Designing an antibody Fv against a KTSC domain-containing protein

The target was a KTSC domain-containing protein: MAIKSEKIKGKLIINEYDSSNLKYSEYDTTTQELVMEFKKGGKYSYSGVPLKEFTKMRMAESQGSYFSKNISKNYKYKKLS

The starting Fv, numbered sequentially along each chain, was: VH: QVQLVQSGAEVKKPGSSVKVSCKSSGGIFNRYTISWVRQAPGQGLDWMGGIIIKLNAAAYAQKFQGRVTISADIFSNTAYMELNSLTSEDTAVYFCARGNTENYYIPLDVWGQGTTVTVSS VL: QSALTQPPAVSGTPGQRVTISCSGSDSNKGLPNVNWYQQFPGTAPKLLIYSNNKRPSVVPDRFSGSKSGTSASLAISGLQSEDEAEYYCAAGAFLFGYEVFGGGTQLTVL

Computed backbone of the complex, before any changes:
């Protein structure tokens, strides 16, 4: 698994993923909001994700596995679409 | 034309620290990442860590976590790498290199000349 | 380390086309984006290829990159004596400039 692309737009870190589960994310470095879009559909906002945690996910061997274990279960979220 | 110029060679004793500078000219420093990559004699390239200048946010390779600090000064367009608790295994050439983050990430496209750090007793 | 395997050495004669392979071993999902660097003795590496097959404008078009599944390749056509150097593949597309480097391949021009 790998990050397909990565760019900075203002305060946002924007990623596309080469993953069976993850498609796209936007991370706001000032609000610590992580918006994750999944390949099967669904777009979710996760609150209070520290930059250190998001960085660990991006540097992980599997971003999807790291997300499932360490982020999706440990931070408040809401469905956006 | 972007250039990265590093500080000069250093000879250090075991247990001490070294701080290498990397000064940028000819570009928009705030739009870079600066990475530090080392190369021990006769060995390959080993990524140590990097900093997103705009965010003042650093990340480190696991093997250097806790011993390395990467920072930047936007007023002098200079990045720094400080490595603590030196051993002879830290003898290497230390490079800084730029990543451009404007659109798609262009990896390490400009490199400093390298700084030789020798750790000996 | 690492997850990227390169042959330690390759050789060729002037005018030939040579290839240098780079293989990932840690993933069922194929290689991430691959970059290639050239390094002459006593100098800093130079970016040759990024994002698998993109070439900076200052790099001659006789250098090309490709990726298929779990492997990537650097090709050098019209080999010249000045191409004798160490070549590194690297996997990365990370914001901090994070790169996992292969072990390097020494190209000798006979």

All structures and outcomes described here were computed predictions, and no affinity was measured.

The first variant, light A93M, left predicted affinity about the same. It replaced a methyl group in CDR-L3 with a long, flexible, nonpolar side chain. Neither it nor the starting Fv could be placed reliably on the target, and the starting Fv remained the template, the best design so far.

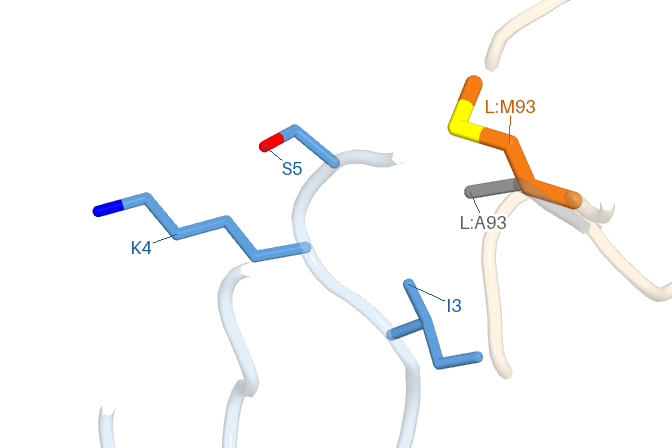
Light A93M is shown with target I3, K4 and S5, with the old side chain gray, the new one orange and target residues blue. Only one of the repeated predictions is pictured each time, with dashes for its possible hydrogen bonds; only those that persist from model to model count as bonds in the text.

Heavy L55H with light F94Y/L95K was computed to be unfavorable. All three changes added polarity at hydrophobic positions, one in CDR-H2 and two in CDR-L3. With no dependable binding geometry before or after, the loss could not be traced to a contact.

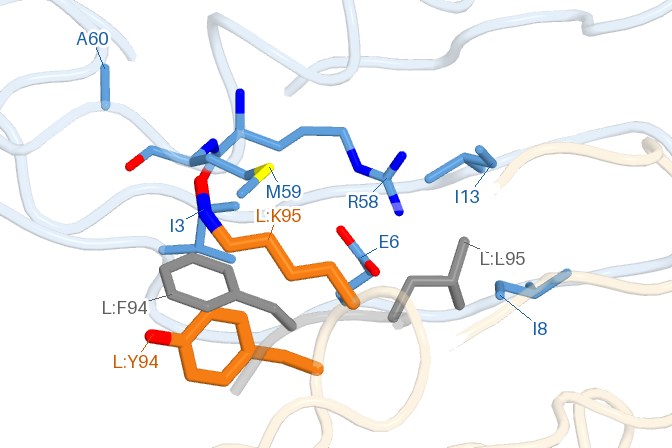
Light F94Y/L95K appears with target residues including I3, E6, I8 and R58.

Light F96S lowered predicted affinity. A small hydroxyl-bearing side chain took the place of an aromatic ring in CDR-L3. The ring may have supplied useful packing surface, although its partners could not be identified.

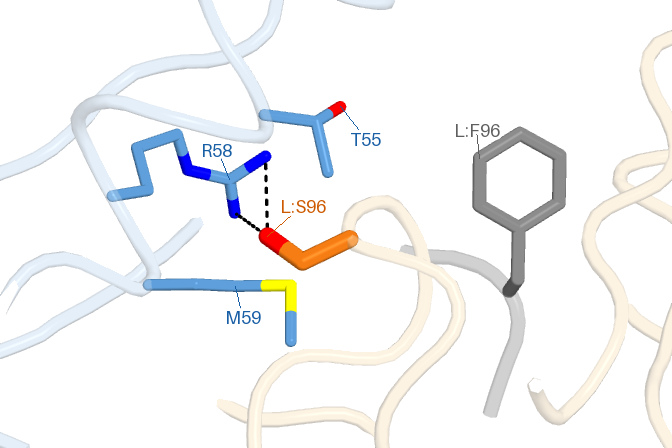
Light F96S is drawn with target T55, R58 and M59, the old binder overlaid on the new pose.

Heavy A57I with light N33D/F96Y was inferior by the score. This variant added bulk to CDR-H2, a negative charge to CDR-L1 and a hydroxyl to the CDR-L3 ring. The complex remained uncertain, and the three effects could not be separated.

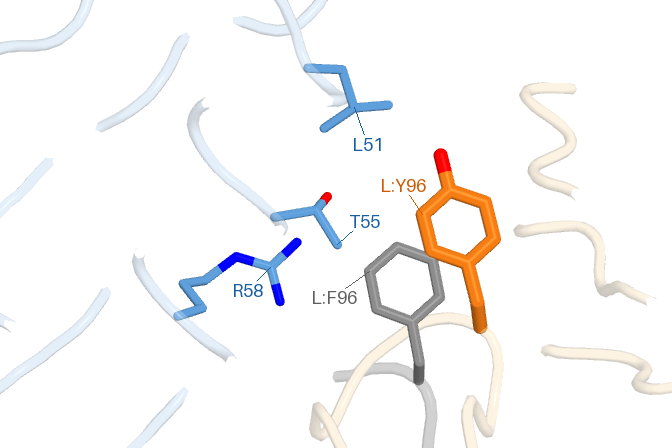
Light F96Y is shown with target L51, T55 and R58.

For light L95E, predicted affinity was lower. Glutamate is much more costly to bury than leucine because its charge favors contact with water. That could have mattered in CDR-L3, but there were no trustworthy contacts to confirm it.

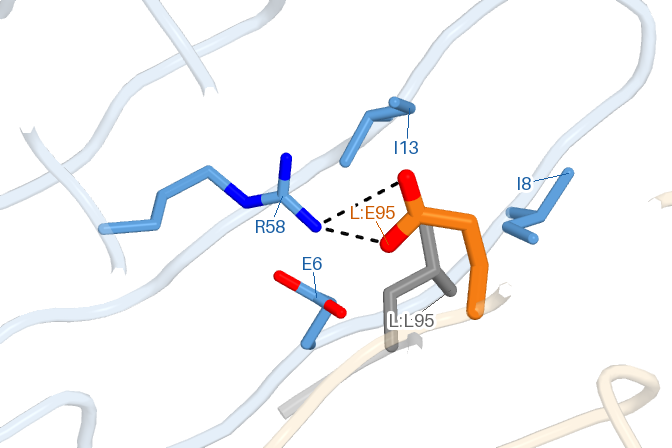
Light L95E appears beside target E6, I8, I13 and R58.

Light N33D/F96I/Y98Q was computed to be unfavorable. It removed two aromatic rings from CDR-L3 and put an acid in CDR-L1. The Fv still had no settled orientation, so the cause was unresolved.

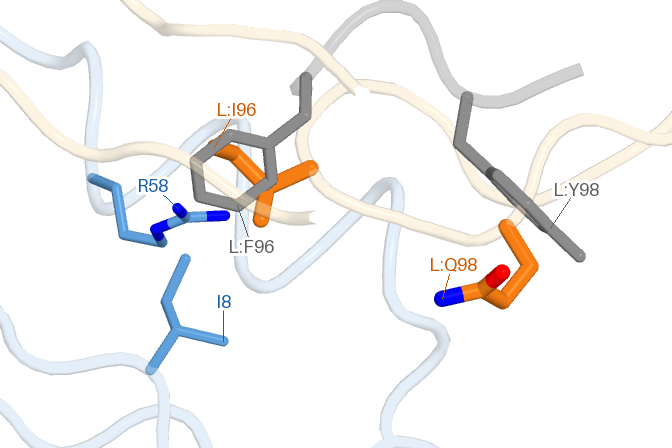
Light F96I/Y98Q is drawn with target I8 and R58, the old binder superposed on the new pose.

Heavy Y104T was about level with the template by the score. Trading a large aromatic residue in CDR-H3 for a small polar one had no evident cost, suggesting that the ring contributed little to this poorly defined complex. The change was not kept.

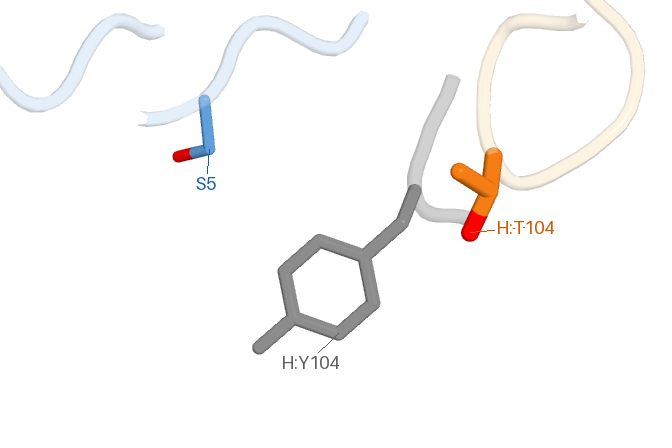
Heavy Y104T is shown with target S5.

Light L95G gave lower predicted affinity, again without a reliable structure. Glycine removed the side chain and loosened the backbone. Since glutamate had also been unfavorable here, loss of leucine's nonpolar bulk was a simpler explanation for both results than charge alone.

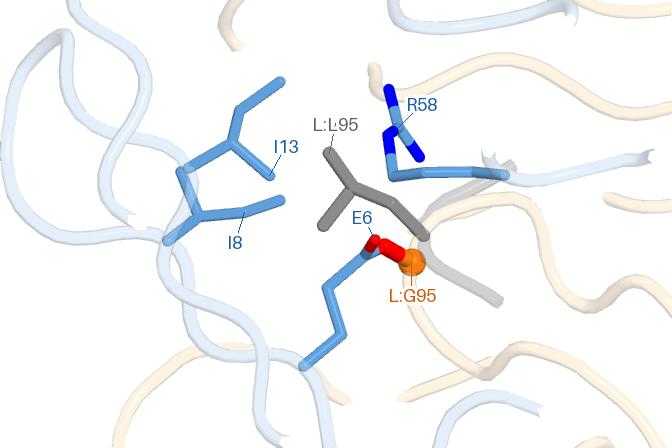
Light L95G appears with target E6, I8, I13 and R58.

With light S27N, predicted affinity was essentially unchanged. One small, neutral, polar residue replaced another in CDR-L1, and the binding mode stayed undefined. The template retained serine.

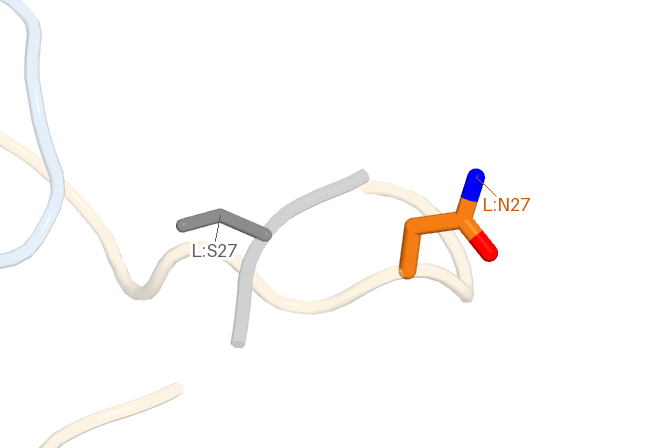
Light S27N is shown with the old binder overlaid on the new pose and no target residue near enough to draw.

Heavy L55Y was inferior by the score. Tyrosine is longer and more rigid than leucine and may have fitted this CDR-H2 position poorly, though the models were too uncertain to show a clash.

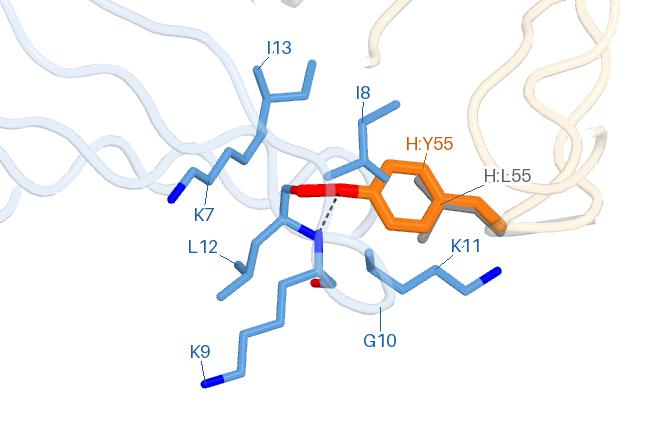
Heavy L55Y is drawn beside target K7 through I13, the old binder superposed on the new pose.

Heavy L55T was computed to be unfavorable. Threonine is smaller and more polar than leucine, and branches closer to the backbone. No contacts could be assigned, but losses with both a larger and a smaller residue suggested a preference for leucine's shape and hydrophobicity.

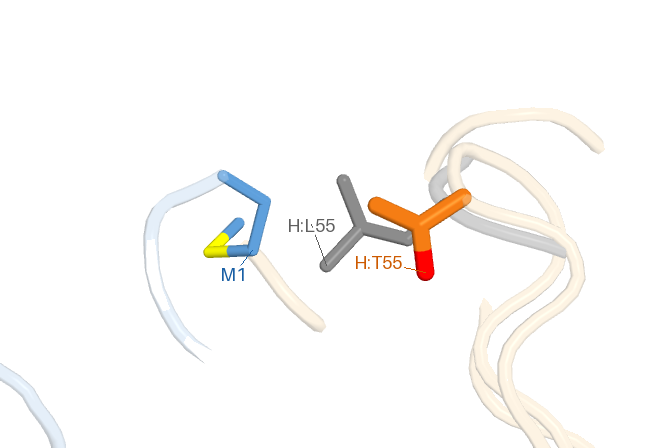
Heavy L55T appears with target M1, the old binder overlaid on the new pose.

Heavy G99K/Y104S with light A93M had higher predicted affinity and became the template. The complex was now defined well enough to read. In CDR-H3, heavy K99 made no persistent contact with the target and heavy S104 grazed target E6, while light M93 lightly touched target I3 and E6.

Such slight contacts did not explain the gain. Light A93M alone had been neutral, as had threonine at heavy 104. The changes may have acted together on loop shape, perhaps with the loss of glycine restricting CDR-H3, but none could be credited individually.

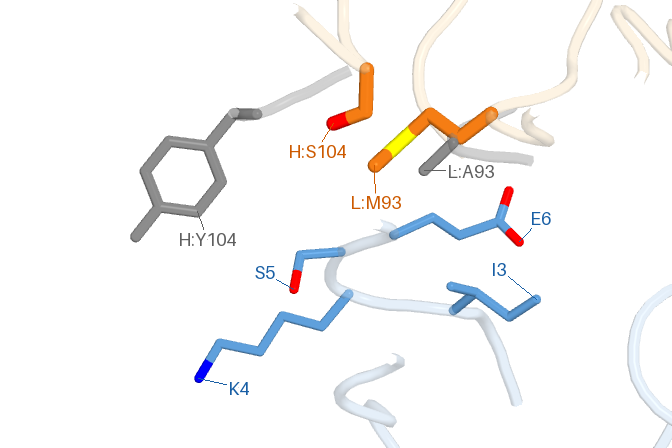
Light A93M and heavy Y104S are shown with target I3, K4, S5 and E6.

Heavy I52M/L55M with light F94L was inferior to this template by the score. Beforehand, heavy I52 had rested against target I8, heavy L55 against target I8, K11 and I13, and light F94 against target I3 and E6. Afterward, the Fv could no longer be placed reliably. Flexible methionines may have matched the target's isoleucines less well than branched side chains did, although the light-chain change could also have contributed.

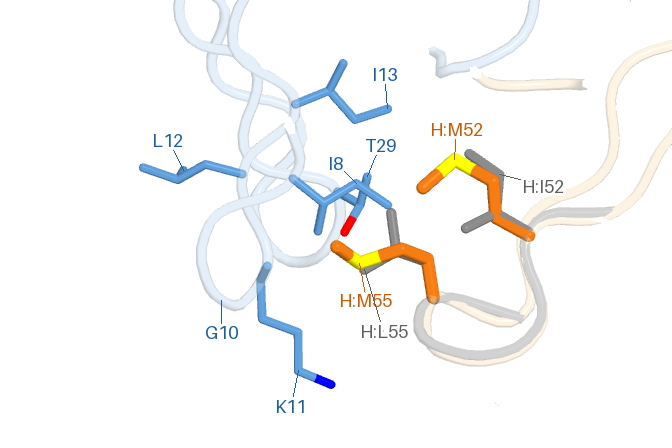
Heavy I52M/L55M is drawn with target residues including I8, K11 and I13, the variant overlaid on the earlier pose.

Heavy A57V made no appreciable difference to predicted affinity. Alanine had only brushed target L51, whereas valine, with two more carbons, packed against it. A fuller hydrophobic contact thus brought no computed benefit, and alanine stayed.

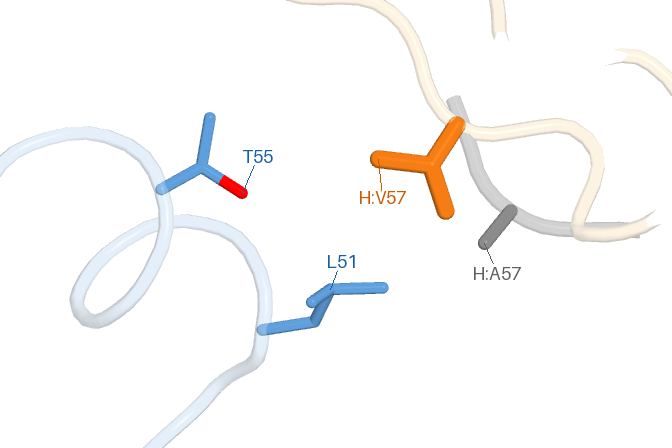
Heavy A57V appears beside target L51 and T55.

Heavy Y105Q with light M93K/F94K was computed to be unfavorable. Heavy Y105 had been in marginal contact with target K4, while light F94 and, more faintly, light M93 had met target I3 and E6. The variant had no well-defined binding mode. Two new lysines might have suited the acidic target E6, but were plausibly poor partners for the nonpolar target I3.

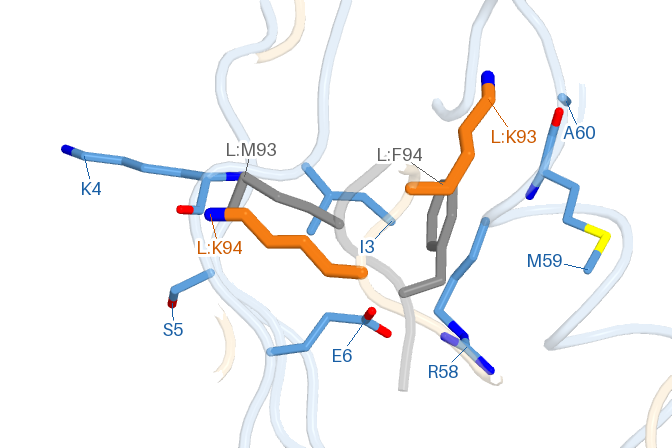
Light M93K/F94K is shown with target residues including I3, E6 and R58, the variant superposed on the earlier pose.

Light P32N raised predicted affinity and was carried into the template. The CDR-L1 proline had made no lasting target contact, and asparagine only just reached target A2. Elsewhere, however, light L95 gained packing against target K7. Removing proline's backbone constraint may have let the neighboring loops settle differently, making the benefit largely indirect.

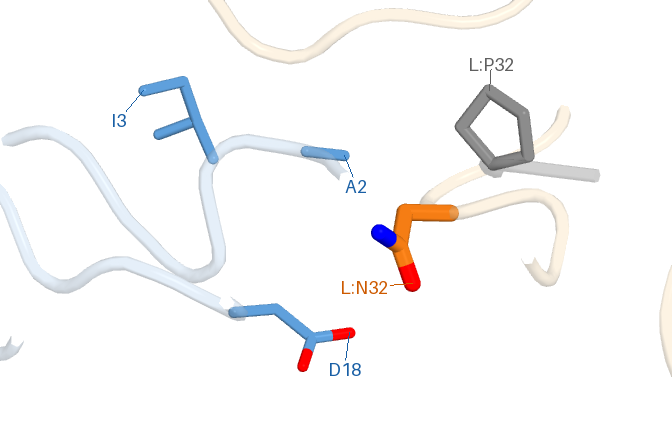
Light P32N is drawn with target A2, I3 and D18.

For light L95F/F96V/Y98F, predicted affinity was far lower. Light L95 had formed a backbone hydrogen bond to target E6 and lain along target E6, K7 and I8. Light F96 had packed against target L51, and light Y98 against target M59. With all three altered, the placement became uncertain. Every replacement was hydrophobic, which suggested that this stretch of CDR-L3 depended on particular side-chain shapes, or perhaps the tyrosine hydroxyl, as well as nonpolar surface.

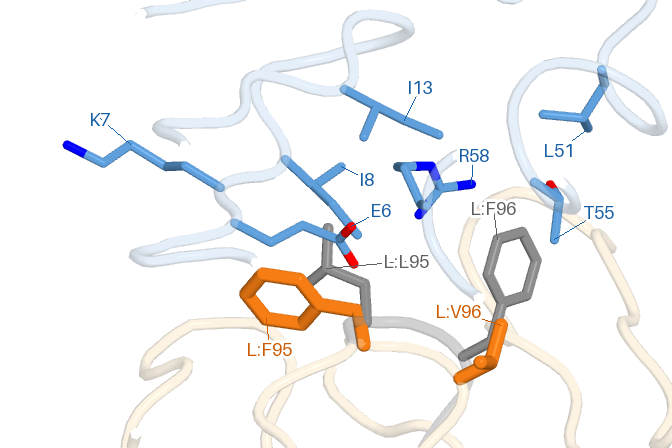
Light L95F/F96V appears with target residues including E6, K7, I8 and L51.

Light F94G was far superior by the score and became the template. Phenylalanine had by then been packing against target I3, R58 and M59, whereas glycine merely skimmed target E6 and R58. New packing appeared on the other chain, where heavy A57 met target L51, heavy A59 met target M59, and heavy Q65 moved from target K52 to K56. Despite its own contacts, the ring may have obstructed a better overall fit, or glycine may have allowed a more suitable turn in CDR-L3.

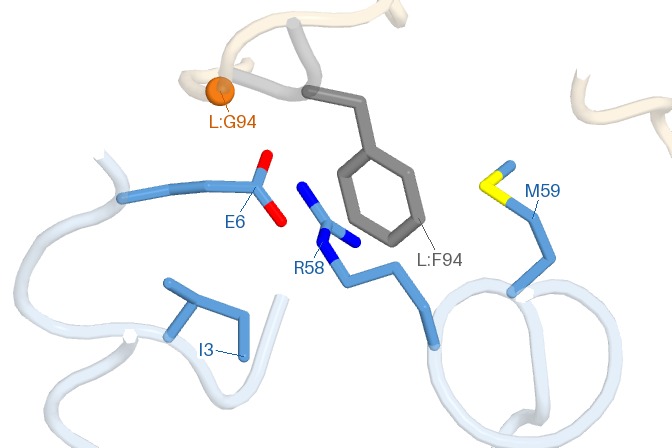
Light F94G is shown with target I3, E6, R58 and M59.

The best design combined heavy G99K/Y104S with light P32N/A93M/F94G. Its predicted affinity was far higher than that of the starting Fv, and its interface was modelled with confidence.

Its sequence was: VH: QVQLVQSGAEVKKPGSSVKVSCKSSGGIFNRYTISWVRQAPGQGLDWMGGIIIKLNAAAYAQKFQGRVTISADIFSNTAYMELNSLTSEDTAVYFCARKNTENSYIPLDVWGQGTTVTVSS VL: QSALTQPPAVSGTPGQRVTISCSGSDSNKGLNNVNWYQQFPGTAPKLLIYSNNKRPSVVPDRFSGSKSGTSASLAISGLQSEDEAEYYCAAGMGLFGYEVFGGGTQLTVL

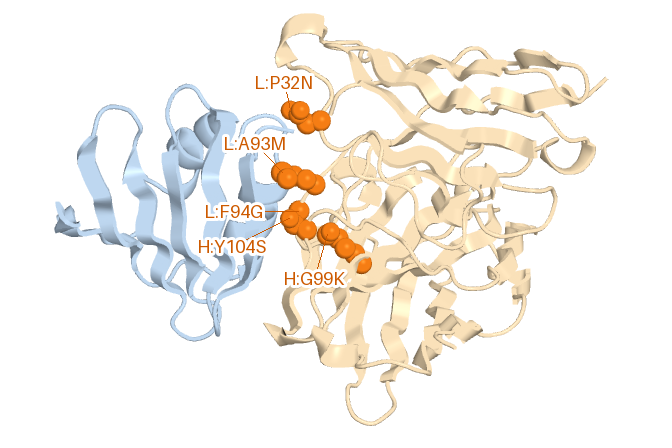
The whole final complex is shown with the target pale blue, the binder pale orange and side chains that differ from the start as orange spheres.

Against this target, the predictions favored nonpolar side chains along the strand from target K4 to I8. Light L95 packed against target E6, K7 and I8, with a backbone hydrogen bond to target E6. Light M93 covered target I3, K4 and S5 and made a backbone hydrogen bond to target R58. Heavy L55 lay against target I8, K11 and I13, joined at target I8 by heavy T101. Leucine was preferred at both light 95 and heavy 55, where every variant carrying a replacement was inferior by the score.

The target's helical surface was met by aromatic and small residues. Light Y98 and the framework residue heavy W47 packed against target M59, and light F96 now contacted target E6 and R58. Alanine sufficed at heavy 57, against target L51, and at heavy 59, against target T55 and M59, while heavy Q65 reached target K56.

Around these contacts, the predictions favored glycine over phenylalanine at light 94, asparagine over proline at light 32, and heavy K99 and S104 with light M93 as a set. They disfavored polar or charged replacements for the two leucines, loss of the ring at light 96, and the combined changes tried at light 95, 96 and 98, even when all the new side chains were hydrophobic.